The binder covered a surface of strands, helices and loops on a putative pterin-4-alpha-carbinolamine dehydratase from Cellvibrionales.

Target sequence: MASNLLNLDCNSDYSNSEKMDSETIATHLAQISGWKLVSSNNESRIVRTFSCQNFKKAIELASKIGAEADRQDHHPSILVEWGKCTVTWWTHALGGLHLNDFIMAKKSEKLALLDT

Starting binder, 63 residues: MSEKKKRKVKPIVLFKEGAEFEPVEEELTEEEIELGRKFFKKLAKNRKSKDYYAAFFVDDEED

The target's strand from S77 to E81 paired with the binder's second strand. On one side lay target F55, K56, I59 and W82; on the other, H75, W90 and H92, with S40, N41 and R45 beyond. All structures and effects described here came from computational prediction, not measurement. Each variant was built on, and compared with, the best design so far, called the template. Mutated positions always refer to the binder.

## Variant 1: positions 11, 14 and 39

The mutations were P to T at position 11, L to Y at position 14 and F to I at position 39. P11 had grazed target F55, L79 and V80, L14 had packed on P76 and I78, and helical F39 on I59, A62 and S63. Grafting them onto the template left its predicted grip about the same, and they were not kept. T11 packed on target V80, Y14 added G66 and I39 lost A62, so gains and losses may have cancelled.

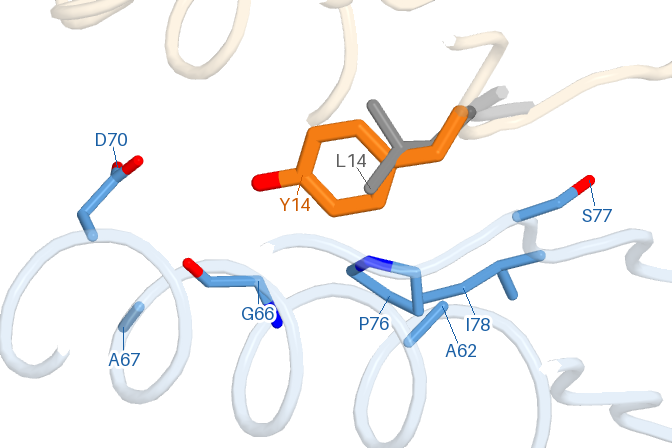
L to Y at position 14 near target G66, P76 and I78, with the old side chain gray, the new one orange and the target blue. In every panel, a dashed line is a polar contact in that particular model; the description keeps to bonds found in a majority of the models.

## Variant 2: position 17

E to D at position 17 shortened a loop residue that only brushed target W90 and H92. Predicted affinity stayed much as it was, and the template stood. D17 was equally distant, suggesting that neither acid contributed much.

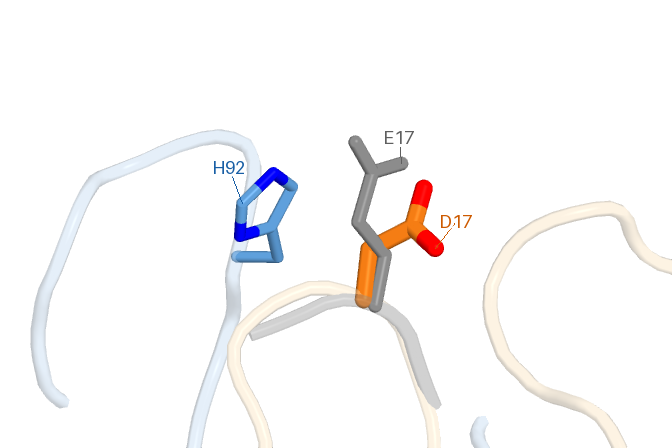
E to D at position 17, with target H92.

## Variant 3: positions 20 and 46

E to L at position 20 replaced a loop residue hydrogen-bonded to target S40 and N41, while N to H at position 46 altered a helical residue grazing D70. Modelled affinity was essentially flat, and neither was retained. L20 packed on target S40 and R45, perhaps offsetting the lost bonds, and H46 remained peripheral.

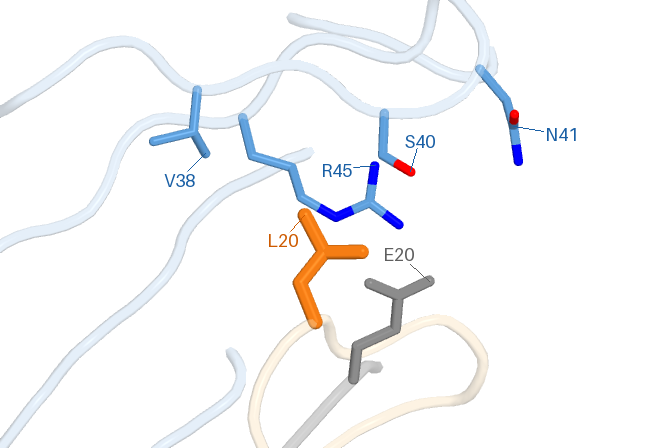
E to L at position 20, with target S40, N41 and R45.

## Variant 4: positions 14, 15 and 32

This variant combined L to F at position 14, F to E at position 15 and E to W at position 32. L14 had paired its backbone with target I78, F15 had skimmed P76 and S77, and helical E32 had packed on F55 and hydrogen-bonded to W82. With these mutations, predicted affinity slipped, and they were discarded. No reliable pose emerged, although tryptophan could not have replaced glutamate as a hydrogen-bond acceptor.

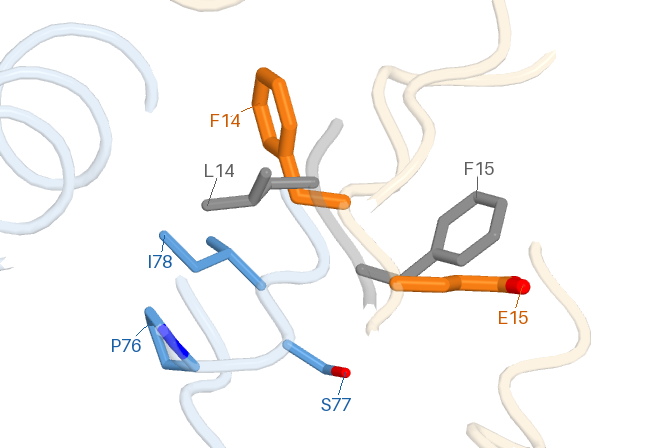
L to F at position 14 and F to E at position 15, with target P76, S77 and I78.

## Variant 5: positions 16, 28 and 39

The mutations were K to G at position 16, L to M at position 28 and F to V at position 39. K16 had packed on target H75 and W90 and hydrogen-bonded to their backbones, L28 had met F55, and F39 had covered I59, A62 and S63. Adding them was expected to weaken binding, so the template stood. The pose was uncertain; losing the lysine side chain was a plausible but unisolated cause.

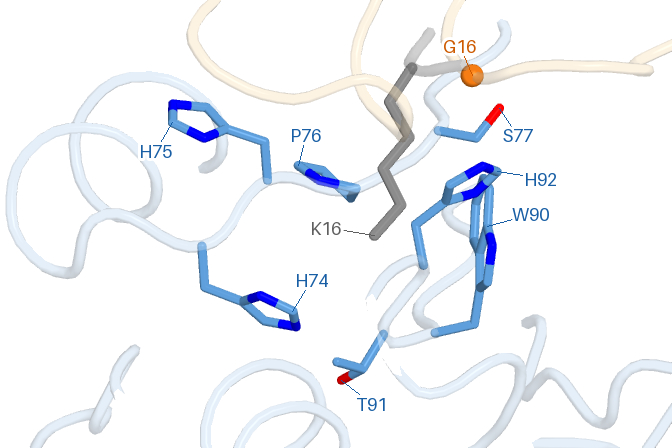
K to G at position 16, with target H75, W90 and their neighbours.

## Variant 6: position 20

E to N at position 20 revisited the residue bonded to target S40 and N41. The variant roughly matched the template in predicted affinity and was set aside. N20 kept only the S40 bond, implying that the charge and second bond were dispensable.

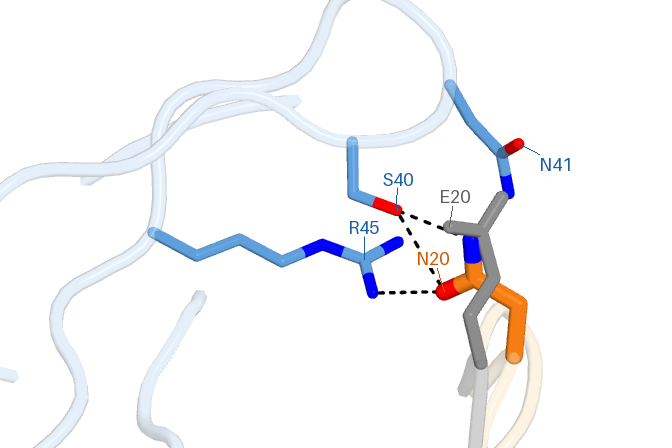
E to N at position 20, with target S40, N41 and R45.

## Variant 7: positions 17 and 52

E to V at position 17 accompanied Y to W at position 52, both in loops. E17 had scarcely reached target W90 and H92, whereas Y52 had hydrogen-bonded to D70 and packed on H75. Grafting the pair onto the template improved its predicted grip, and both were carried forward.

V17 packed on target H92 and bonded to it through its own backbone. W52 gave up D70 but covered G66, H75 and P76, hydrogen-bonding to the P76 backbone. Elsewhere, binder P11 gained target L79 and binder I12 gained F55, while binder L14 lost P76. The broad indole probably suited the space beside a glycine, though either mutation could have driven the gain.

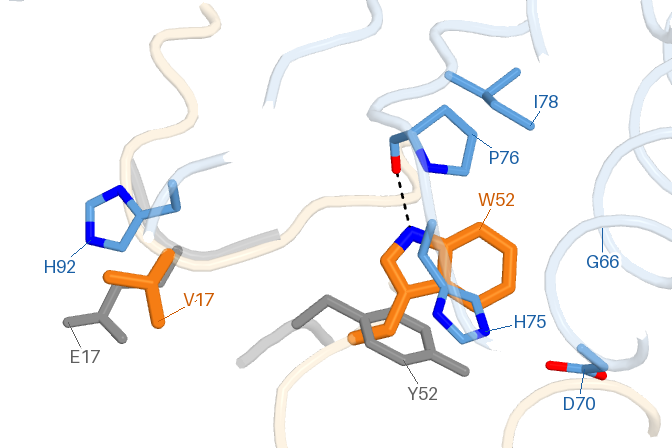
Y to W at position 52 and E to V at position 17, with target G66, D70, H75, P76 and H92.

## Variant 8: positions 11, 32 and 39

The mutations were P to V at position 11, E to V at position 32 and F to T at position 39. P11 had rested on target L79 and E81, E32 on F55 and W82, and F39 on I59, A62 and S63. Together they weakened predicted affinity greatly and were dropped. The binder could not be placed confidently. Valine's inability to bond to target W82, or threonine's small, polar side chain beside I59, may have contributed.

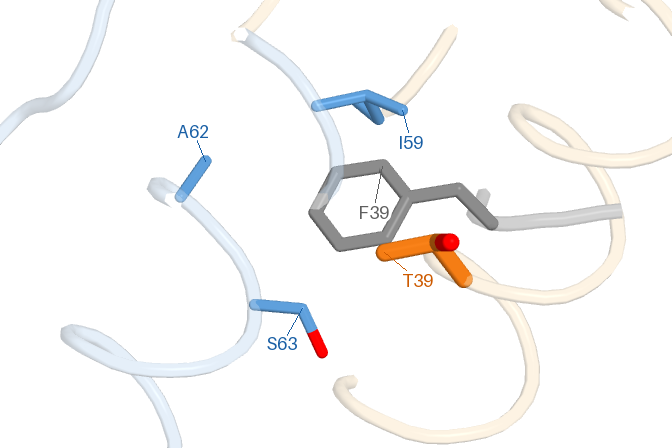
F to T at position 39, with target I59, A62 and S63.

## Variant 9: positions 17, 21 and 32

Here V to T at position 17 joined F to L at position 21 and E to Q at position 32. The old residues had contacted, respectively, target H92, S77 and L79, and F55 and W82. Modelled affinity fell sharply, leaving the template in place. With no dependable pose, the lost ring at 21 and lost charge at 32 were only candidate explanations.

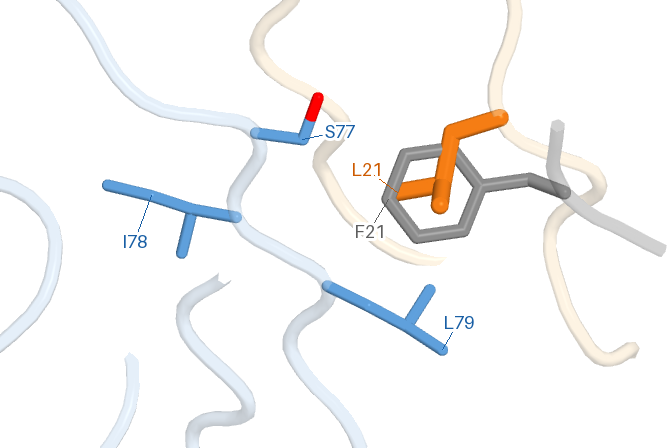
F to L at position 21, with target S77, I78 and L79.

## Variant 10: positions 20, 28 and 35

The mutations were E to I at position 20, L to A at position 28 and L to E at position 35. E20 had contacted target S40 and N41, L28 had packed on F55 and W82, and L35 on K56. Where they were made, predicted affinity dropped steeply, and none was kept. No pose was trustworthy. Since position 20 had tolerated other residues, removing the two leucines seemed the likelier cause.

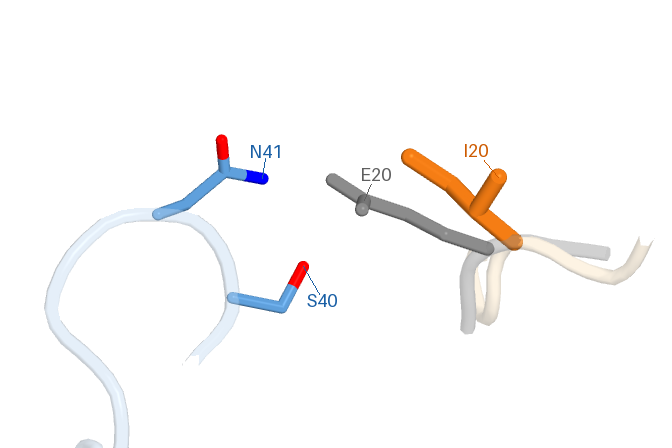
E to I at position 20, with target S40 and N41.

## Variant 11: position 12

I to A at position 12 trimmed a strand residue that packed on target F55, I59 and V80 and paired with the V80 backbone. This was predicted to make binding weaker and was rejected. A12 only skimmed target I78, L79 and V80. Binder P11, V17 and E26 also lost contacts, though W52 and F56 gained some. A methyl group was probably too small for this hydrophobic patch.

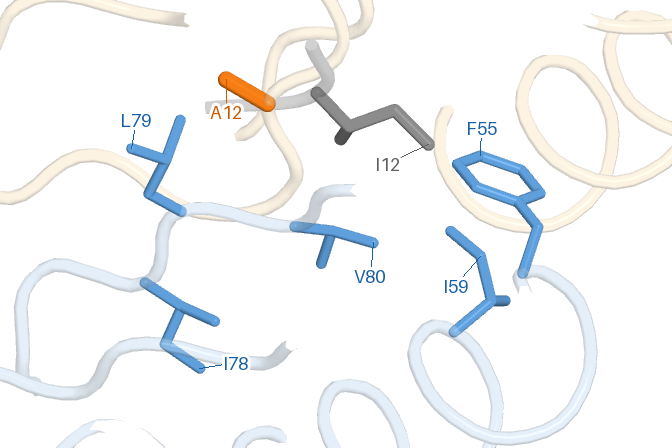
I to A at position 12, with target F55, I59, I78, L79 and V80.

## Variant 12: position 39

F to M at position 39 replaced the ring lying on target I59, A62 and S63. Predicted affinity decreased relative to the template, which was retained. M39 lost A62, but so had isoleucine in the neutral first variant. Perhaps flexible methionine supported its surroundings less well, since binder P11, I12 and E26 each lost a contact.

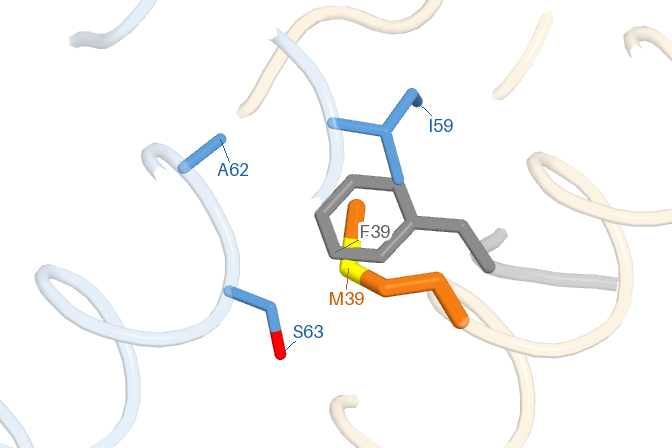
F to M at position 39, with target I59, A62 and S63.

## Variant 13: positions 17, 26 and 43

The mutations were V to K at position 17, E to M at position 26 and L to F at position 43. V17 had contacted target H92, and L43 had no stable target contact. E26, in the third strand, had packed on target E81 and W82 and bonded to the W82 backbone. Grafting all three greatly improved the predicted grip, giving a new template.

K17 preserved the H92 contacts, and F43 stayed off the interface. M26 lost the hydrogen bond but added target F55, while binder K48 reached D70. Methionine plausibly relieved repulsion from target E81 and suited the aromatic neighbours, although its effect was not isolated.

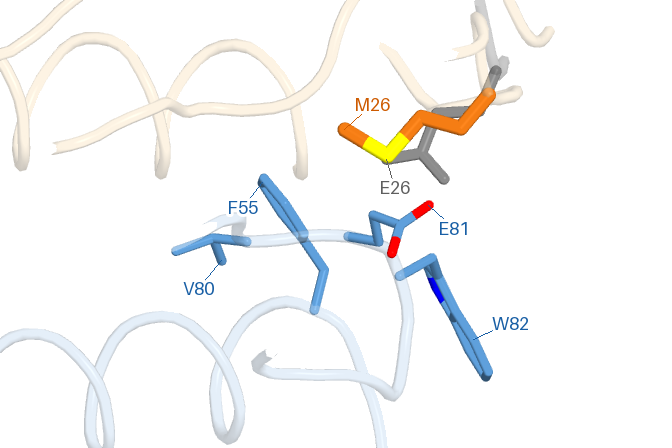
E to M at position 26, with target F55, V80, E81 and W82.

## Variant 14: positions 12, 17 and 26

This variant made I to G at position 12, K to W at position 17 and M to E at position 26. I12 had packed on target F55, I59 and V80, K17 on H92, and M26 on F55, E81 and W82. Predicted affinity weakened greatly, and the template stood. The pose was unreliable, but glycine removed even more than alanine had, and the restored acid may have repelled target E81.

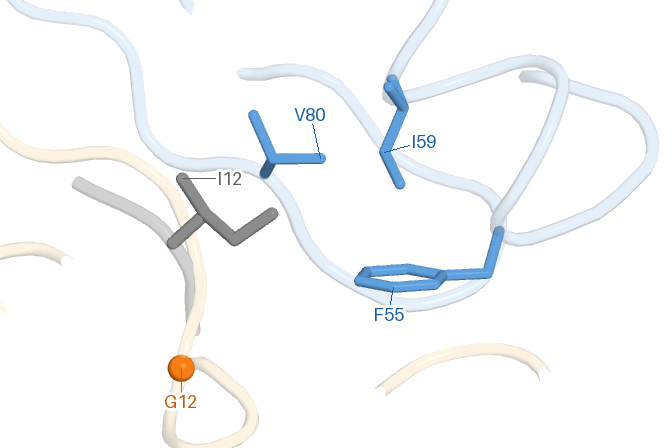
I to G at position 12, with the variant laid onto the earlier design's pose beside target F55, I59 and V80.

## Variant 15: position 1

M to S at position 1 changed a terminal residue with no lasting target contact. Modelled affinity went up, and this became the template. S1 had no lasting contact either, so the interface did not explain the gain.

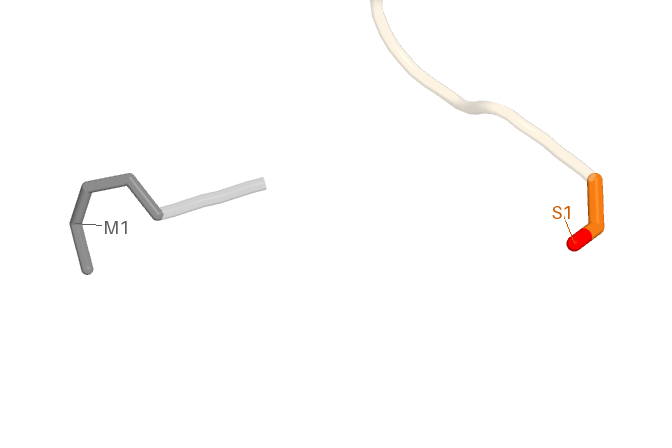
M to S at position 1, with the old binder laid onto the new pose and no target residue near enough to draw.

## Variant 16: position 35

L to M at position 35 altered the helical residue packed on target K56. With this mutation, predicted affinity was roughly preserved, and leucine was kept. M35 made the same contact, suggesting that either nonpolar chain could lie along the lysine's hydrocarbon stem.

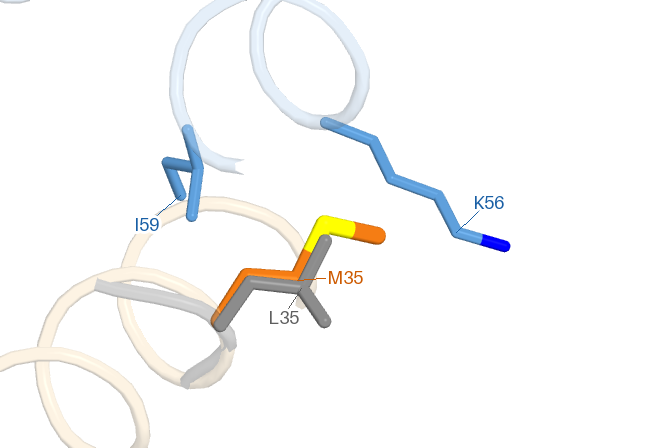
L to M at position 35, with target K56 and I59.

## Variant 17: positions 15 and 18

F to Y at position 15 was paired with G to Y at position 18. F15 had grazed target P76 and S77, and the G18 backbone had bonded to R45. Adding both was expected to weaken binding, and they were dropped. Y15 stayed peripheral. Y18 kept the R45 bond and packed on target H92, but binder K17 lost H92 and binder E20 lost its N41 bond, suggesting that the new ring crowded the loop.

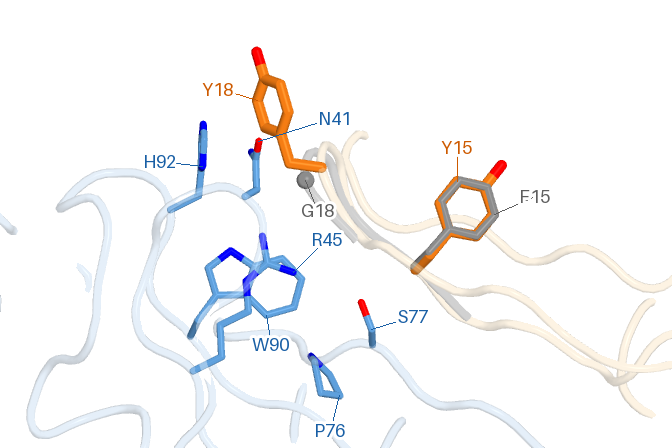
G to Y at position 18 and F to Y at position 15, with target R45, P76, S77 and H92.

## The resulting design

The best design was variant 15, which carried S1, K17, M26, F43 and W52. Its modelled interface was confident, and its predicted binding far exceeded that of the starting binder.

Final sequence: SSEKKKRKVKPIVLFKKGAEFEPVEMELTEEEIELGRKFFKKFAKNRKSKDWYAAFFVDDEED

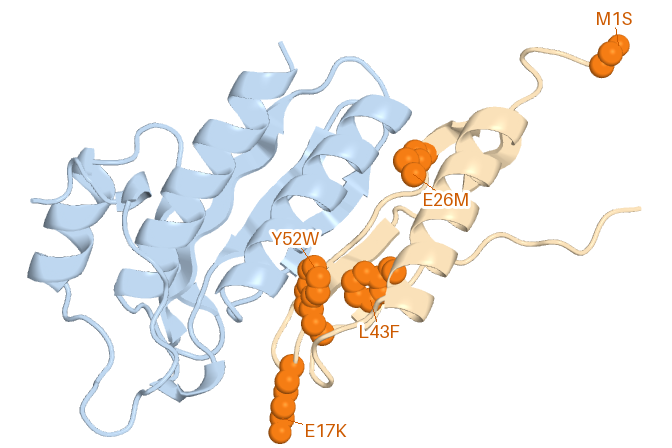
The final complex, with the target pale blue, the binder pale orange and side chains differing from the start as orange spheres.

The predictions favored a binder strand paired with target I78 and V80, with a bulky hydrophobic residue at position 12 against F55 and I59. Single mutations supported isoleucine over alanine there, and phenylalanine over methionine at 39. Combined mutations pointed to methionine at 26 beside target F55 and W82, tryptophan at 52 over G66, H75 and P76, and valine or lysine at 17 against H92. Binder K16, F21, L28 and E32 appeared worth preserving, though none was tested alone. Position 20 accepted polar or nonpolar residues, and 35 accepted leucine or methionine. The predictions argued against shrinking position 12 and, less certainly, against an acid beside target E81 or a large ring at 18.